Client: My target is a VRR-NUC domain-containing protein from Staphylococcaceae: MRENKIEQHLKNEIEKMNGMCLKFTSSIRGVPDRIILLPENRIYFVELKNEKGRLSKTQKYVHKQFKKLGVHVYVPYSKSEVDKFIDEVCKNGN

My starting binder is an antibody Fv: VH: QVQLVQSGAEVKKPGASVKVSCKAFGYKFKKYPIHWVRQAPGQGLEWVGWITPLLDTTRYAQKFQGRVTMTRDTSISTAYMELSRLRSDDTAVYYCARQKNSYSFSLGSWGQGTMVTVSS VL: DIQMTQSPSSVSASVGDRVTIACQASQYISYKLNWYQQRPGKAPQLLIYKASTLESGVPSRFSGSGSGTDFTLTINSLQPEDFATYYCQQDYDLMVTFGGGTKLEIK

Modelled complex:
Amino acid sequence: MRENKIEQHLKNEIEKMNGMCLKFTSSIRGVPDRIILLPENRIYFVELKNEKGRLSKTQKYVHKQFKKLGVHVYVPYSKSEVDKFIDEVCKNGN
Amino acid sequence: QVQLVQSGAEVKKPGASVKVSCKAFGYKFKKYPIHWVRQAPGQGLEWVGWITPLLDTTRYAQKFQGRVTMTRDTSISTAYMELSRLRSDDTAVYYCARQKNSYSFSLGSWGQGTMVTVSS
Amino acid sequence: DIQMTQSPSSVSASVGDRVTIACQASQYISYKLNWYQQRPGKAPQLLIYKASTLESGVPSRFSGSGSGTDFTLTINSLQPEDFATYYCQQDYDLMVTFGGGTKLEIK
């Protein structure tokens, strides 16, 4: 599955939830590529990968720094992993 | 209980426009998208589109692009569907429906329907 | 757009019968399928969501199954109130589509 099809699926799922799925950028390399905004002050960070992708050393480091601050970065590698993220994380914040 | 109450039946000539309303009761209107679905006499269900009342975002079925406009007035918890340049094959019952929850397009609550008749 | 194909388009059955209605998606839709019941002159009502989860108040004689592209609605031991039209609907895409419907008639 191409990464852009996985990305479009995530965007669609977030739109169904009355939310925004935005590109996230920073002067710091390795930040997650998406920030998700959902109603009632729910914010999530996502690093999208295709099935053959992997985290770079820089991404692993930055994700670890996020975790030290209590912020988890979700890393789905497929449409089905996006579905799992939606079902187990985004819906549970209802 | 969730309740959607639609405006009354309309009779229109070809080329005219119609605006159907859907007033929502029993829930926080901004939290749930509203879908519009139509059904021609003796036919199946046809999705027209949806609107997110919080962000005022709309999506329309390709067939209706350029002829349908969905709006809402959050102060009176009401959604609207306007269909322009009406033709005889737009004759149908138009339903509004609310999603069962805030994350899926399972349509859990339906209005009573508004019959729109287009005849010359 | 994801096309939803229902079969049969109509079926005649007797009270007490078991009826199965099929719905096929033109592409993968996971478990994102809903079933609706529409009685004559009434708005549709949600019957089953997520392929197999019964909506509140729906009798246990209704069941749904399937995933991916092939889905089934089963009604065990038909009752007089079950004579209606049934629609499937995919919930996978932003562009919602319905099946063509299956009319269940009394024999």

Where do they meet?

Consultant: The site centres on a helical stretch of the target carrying H9, N12, E13, E15, K16 and M17, followed by N18 in a loop. It extends to P39 and E40, and to K91 and N94 near the C-terminus. All structures here are predicted, and every verdict on binding is computed from their interfaces rather than measured. Antibody residues are marked heavy or light, and unmarked ones belong to the target. Numbering runs sequentially along each chain.

Client: Light Y92 in CDR-L3 rests against H9 and hydrogen-bonds to K16 through its backbone. What does light Y92Q do?

Consultant: Computed binding stays about level, so the starting design remains the parent. Glutamine keeps the backbone bond but loses the H9 contact. Elsewhere, light Y31 gains a hydrogen bond to D87 and light K32 a salt bridge to D83. Either the ring contributes little or these gains offset its loss.

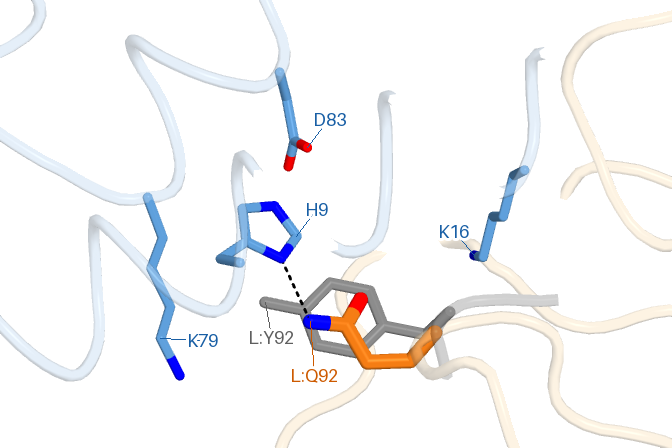
Light Y92Q, with the old side chain in gray, the new one in orange and target H9, K16, K79 and D83 in blue. Only one of the repeated predictions is pictured each time, with dashes for its possible hydrogen bonds; the description keeps to bonds found in a majority of the models.

Client: Heavy R59 in CDR-H2 forms a salt bridge with E15. How about heavy R59K?

Consultant: The variant is expected to bind much like the parent and is not kept. Lysine makes the same bridge, which suggests that either positive side chain serves here.

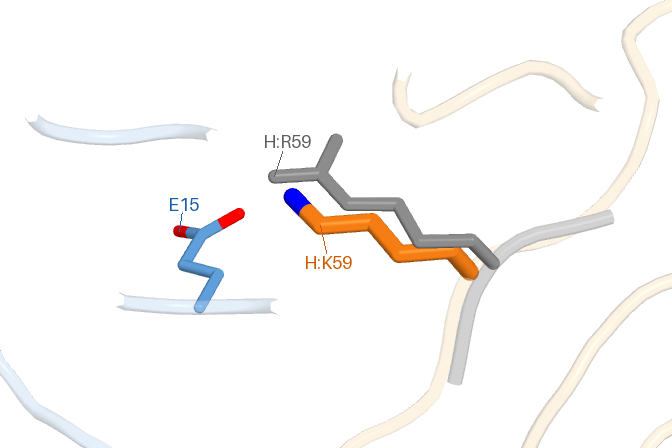
Heavy R59K beside target E15.

Client: Heavy K31 in CDR-H1 pairs its charge with E40. What happens with heavy K31Y?

Consultant: Predicted binding holds steady, and the lysine stays. Tyrosine lies against P39 and E40, while heavy S102 picks up a hydrogen bond to N94. These contacts may make up for the lost salt bridge.

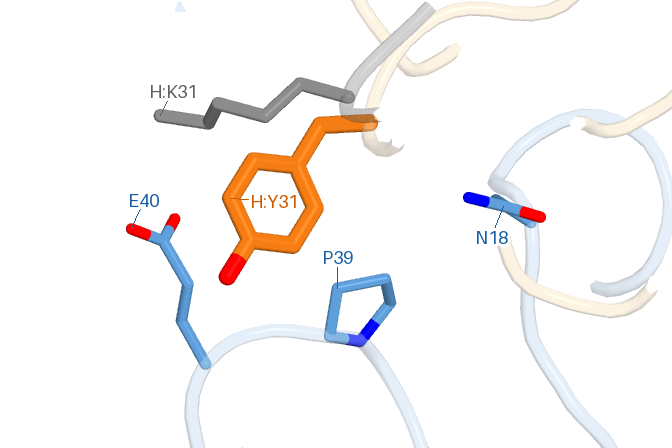
Heavy K31Y with target N18, P39 and E40.

Client: And heavy S102G, in CDR-H3? The serine only grazes K16 and M17.

Consultant: There is no real change in computed binding, so the parent stands. Glycine brushes those residues and N94, and light K32 now sits near the similarly charged K91. The serine side chain probably contributes little in this parent.

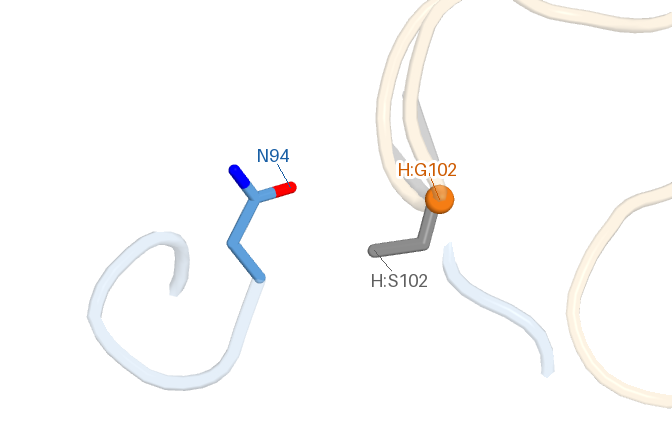
Heavy S102G near target N94.

Client: Suppose heavy W50N, heavy F105Q and light D93Q come together. Heavy W50 lies against E15, heavy F105 against K16, and light D93 has only faint contact with N12 and K16.

Consultant: Computed binding goes down sharply, and the mutations are dropped. The antibody cannot be placed on the target reliably, so there are no new contacts to describe. Aromatic rings can cover the hydrocarbon stems of glutamate and lysine, and smaller polar amides plausibly lose that cover. No single mutation can be blamed, though.

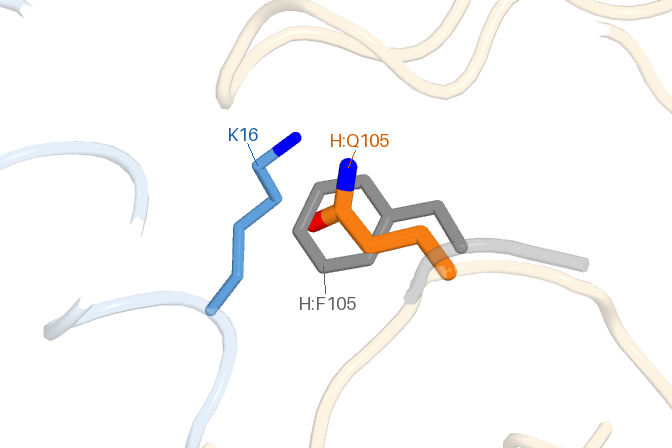
Heavy F105Q with target K16.

Client: What about heavy L55K, heavy T57R and light L94F? Heavy L55 skims N18, G19 and M20, heavy T57 skims E15, and light L94 nestles among N12, E15 and K16.

Consultant: This is expected to be a far weaker binder, and the parent is retained. Its position on the target is too uncertain for contacts to explain the result. Phenylalanine may be too bulky for the space light L94 fills, or the added positive charges may suit CDR-H2 poorly, but the variant cannot separate these ideas.

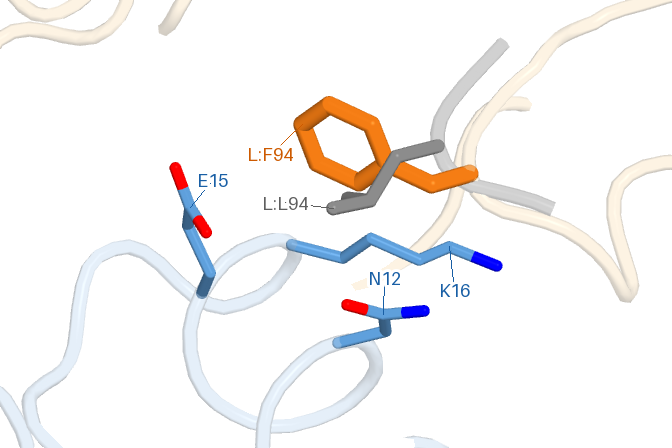
Light L94F with target N12, E15 and K16.

Client: Back to light Y92, with its ring on H9 and its backbone bond to K16. How does light Y92S fare?

Consultant: About as well as the parent in predicted binding, and it is not adopted. Serine makes only glancing contact with E13 and K16, and heavy Y103 loses its contact with N94. Together with the glutamine result, this suggests that the ring at light 92 is dispensable.

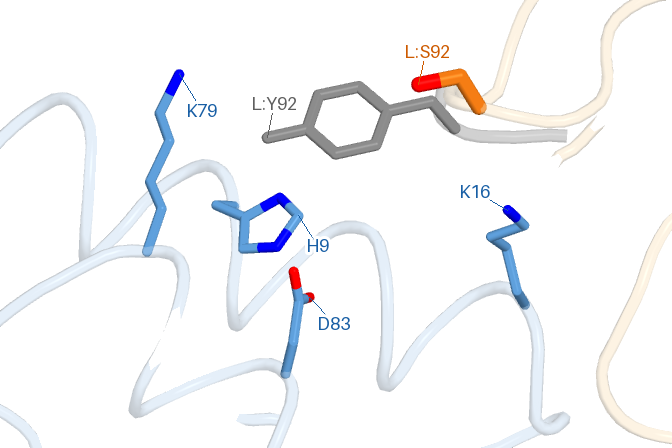
Light Y92S with target H9, K16, K79 and D83.

Client: What comes of heavy K28T, heavy P33H and heavy P53V together? Heavy P33 just reaches K16, and the other two have no lasting target contact.

Consultant: Computed binding goes up, and this variant becomes the parent. Heavy H33 in CDR-H1 leans on K16 and hydrogen-bonds to the backbone of E15 and K16. Heavy K31 gains a backbone bond to N18, and heavy L55 settles against N18 too. Histidine is a plausible contributor, since it can donate a hydrogen bond where proline cannot. Heavy T28 and heavy V53 stay off the target but could reshape their loops, so the credit belongs to the set.

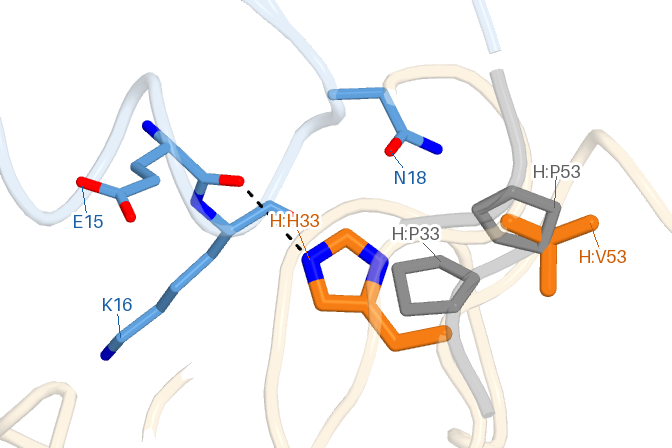
Heavy P33H and heavy P53V with target E15, K16 and N18.

Client: Consider heavy Q99N, heavy S102T and light K32Y. Heavy Q99 brushes K16, heavy S102 brushes K16 and M17, and light K32 in CDR-L1 bridges to E13 while close to the positive K16.

Consultant: Expected binding is essentially unchanged, and none is carried forward. Light Y32 rests on E13 and hydrogen-bonds to it, heavy T102 bonds to N94, and light Y31 bonds to D87. Heavy N99 has no stable contact. Meanwhile heavy H33 loses its bond to E15, and heavy K31 and heavy L55 lose their hold on N18, so gains and losses may cancel.

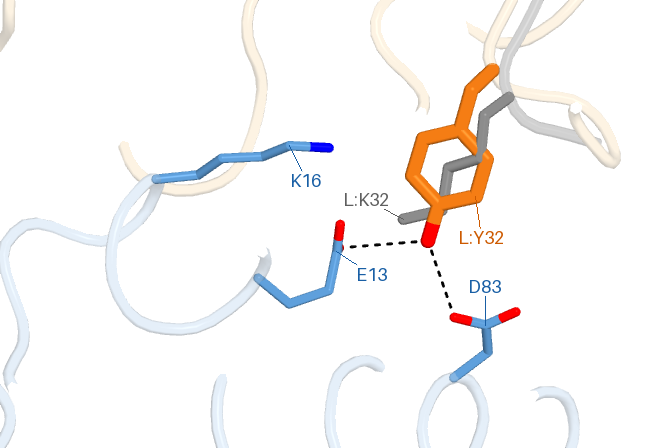
Light K32Y with target E13, K16 and D83.

Client: And light K32Y alone, replacing that lysine near E13 and K16?

Consultant: Computed binding again comes out even, and the parent keeps its lysine. Tyrosine sits against H9 and E13 and hydrogen-bonds to E13, while heavy L55 slips off N18. Giving up a salt bridge for these contacts and less repulsion from K16 seems an even trade.

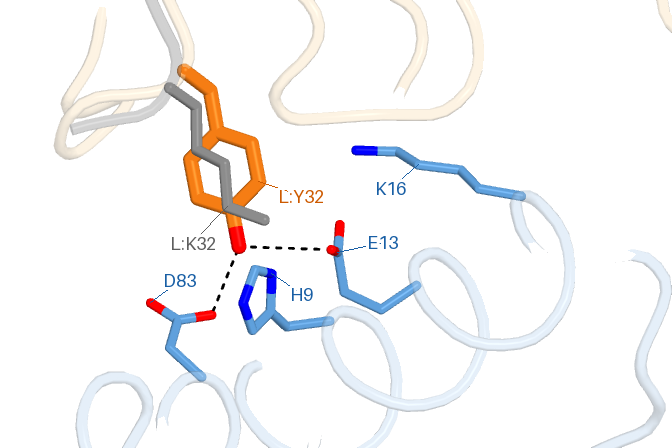
Light K32Y with target H9, E13, K16 and D83.

Client: In this parent, light Y92 contacts both H9 and K79 and retains its backbone bond to K16. What does light Y92E give?

Consultant: It is expected to be a stronger binder and takes over as the parent. The backbone bond persists, heavy K30 gains a backbone bond to N18, and light K50 no longer sits close to the positive K91. However, the glutamate lies near the negative E13, and heavy L55 loses contact with N18, so the contacts do not clearly explain the gain. As glutamine and serine make no difference in the starting design, a negative charge in the vicinity of K16 and K79 may be what matters.

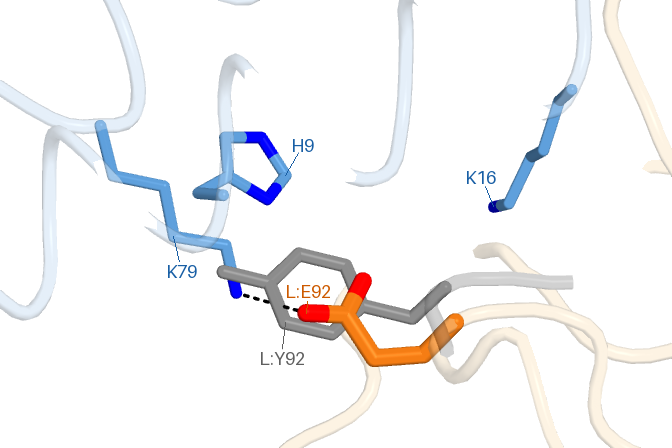
Light Y92E with target H9, K16 and K79.

Client: Heavy T57 now has no consistent contact with the target. What about heavy T57K?

Consultant: Predicted binding hardly moves, so threonine stays. Lysine lies along E15 and forms a salt bridge with it, and heavy S102 bonds to N94, but heavy H33 loses its bond to the K16 backbone. E15 already has heavy R59 as a partner, so another positive charge may add little.

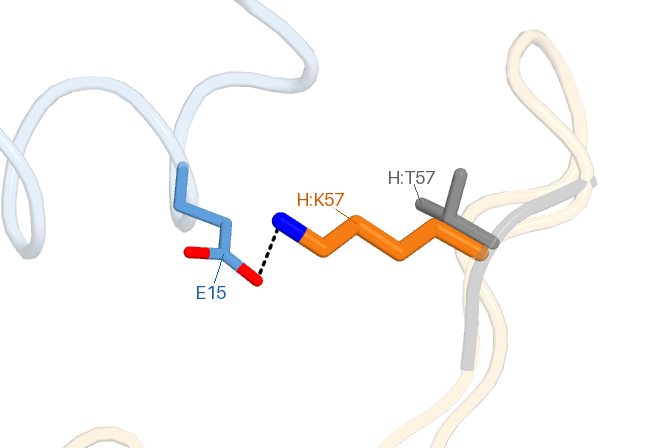
Heavy T57K beside target E15.

Client: Heavy T52 in CDR-H2 only just meets N18. How does heavy T52S do?

Consultant: With this mutation computed binding goes up, giving a new parent. Serine hydrogen-bonds to N18, and heavy L55 closes against N18 again. Heavy H33 loses its bond to the K16 backbone, and light E92 is no longer close to E13. Removing threonine's methyl group probably gives the hydroxyl room to face the asparagine.

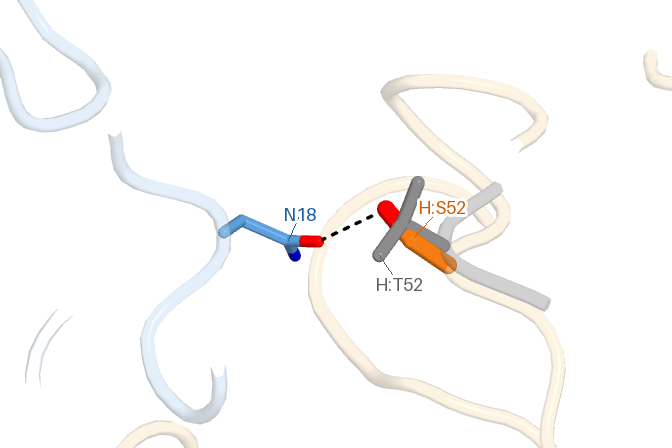
Heavy T52S beside target N18.

Client: Take heavy K31R, heavy H33P and light E92Y. Heavy K31 has a backbone bond to N18. Heavy H33 bonds to the E15 backbone and to N18, against which it also rests. Light E92 now hydrogen-bonds to H9, bridges to K79 and keeps its backbone bond to K16.

Consultant: The variant is expected to be a much weaker binder and is set aside. Heavy R31 keeps the backbone bond and adds a salt bridge to E40, but heavy P33 merely grazes K16 and N18. Light Y92 rests on H9 and keeps the K16 bond without bridging to K79, and light K32 loses a bridge to D83. The polar contacts lost at heavy 33 and light 92 are the likely cause, consistent with the earlier gains, though each mutation's share is unknown.

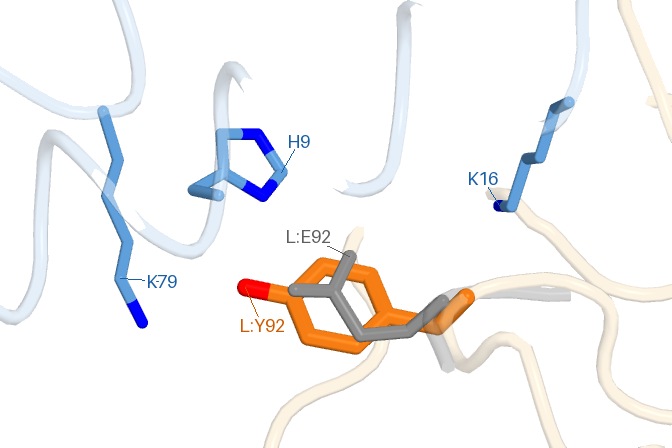
Light E92Y with target H9, K16 and K79.

Client: What of heavy K31Y, heavy H33Y and light K32R? The heavy residues start with those same contacts to N18 and E15, and light K32 bridges to E13 and D83 while near K16.

Consultant: Computed binding is on a par with the parent, which stays. Heavy Y31 keeps the backbone bond to N18 and hydrogen-bonds to E40. Heavy Y33 still bonds to the E15 backbone and lies against K16 and N18, and light R32 preserves the salt bridges, although heavy W50 loses contact with E15. The replacements appear to do much the same jobs as the originals.

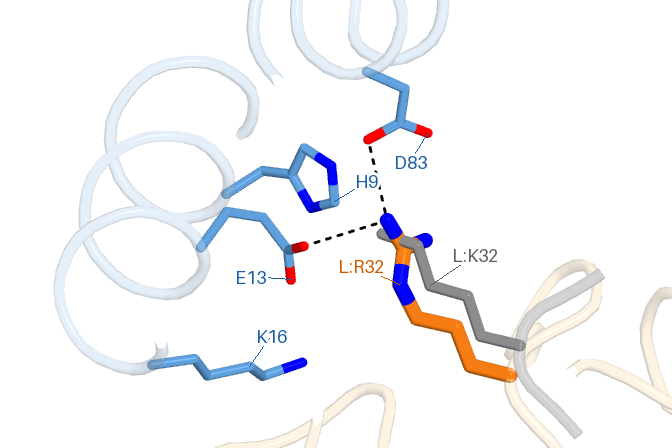
Light K32R with target H9, E13, K16 and D83.

Client: Which design is best overall?

Consultant: The one carrying heavy K28T, heavy P33H, heavy T52S, heavy P53V and light Y92E. It is expected to be a far stronger binder than the start, with moderate confidence in its predicted interface. Its sequence is: VH: QVQLVQSGAEVKKPGASVKVSCKAFGYTFKKYHIHWVRQAPGQGLEWVGWISVLLDTTRYAQKFQGRVTMTRDTSISTAYMELSRLRSDDTAVYYCARQKNSYSFSLGSWGQGTMVTVSS VL: DIQMTQSPSSVSASVGDRVTIACQASQYISYKLNWYQQRPGKAPQLLIYKASTLESGVPSRFSGSGSGTDFTLTINSLQPEDFATYYCQQDEDLMVTFGGGTKLEIK

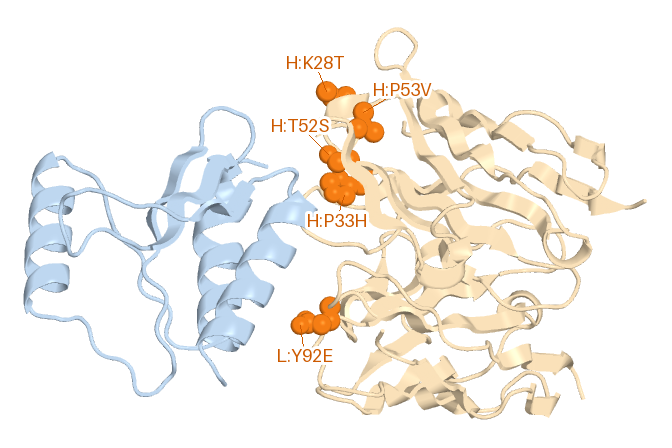
The whole final complex, with the target in pale blue, the binder in pale orange and side chains that differ from the start as orange spheres.

Client: So what does this target want from a binder?

Consultant: The predictions favor a close fit around E15, K16 and N18. Heavy W50, heavy F105 and light L94 supply nonpolar cover for E15 and K16, heavy L54 and heavy L55 flank N18, and heavy Y103 lies over M17, K91 and N94. Within that frame, they favor a small hydroxyl side chain at heavy 52 to reach N18, and a hydrogen-bonding ring at heavy 33, histidine or apparently tyrosine, to reach the E15 backbone.

They also favor matched charges: glutamate at light 92 near H9 and K79, light D91 against K16, and arginine or lysine at heavy 59 for E15. Heavy 31, heavy 102 and light 32 tolerate substitution, and an extra salt bridge from heavy 57 brings no predicted gain.

The changes to avoid are polar replacements for the aromatics at heavy 50 and heavy 105, added bulk at light 94 alongside more positive charge in CDR-H2, and proline at heavy 33 together with tyrosine at light 92. Each warning rests on a variant with several mutations, so it applies most firmly to the whole combination.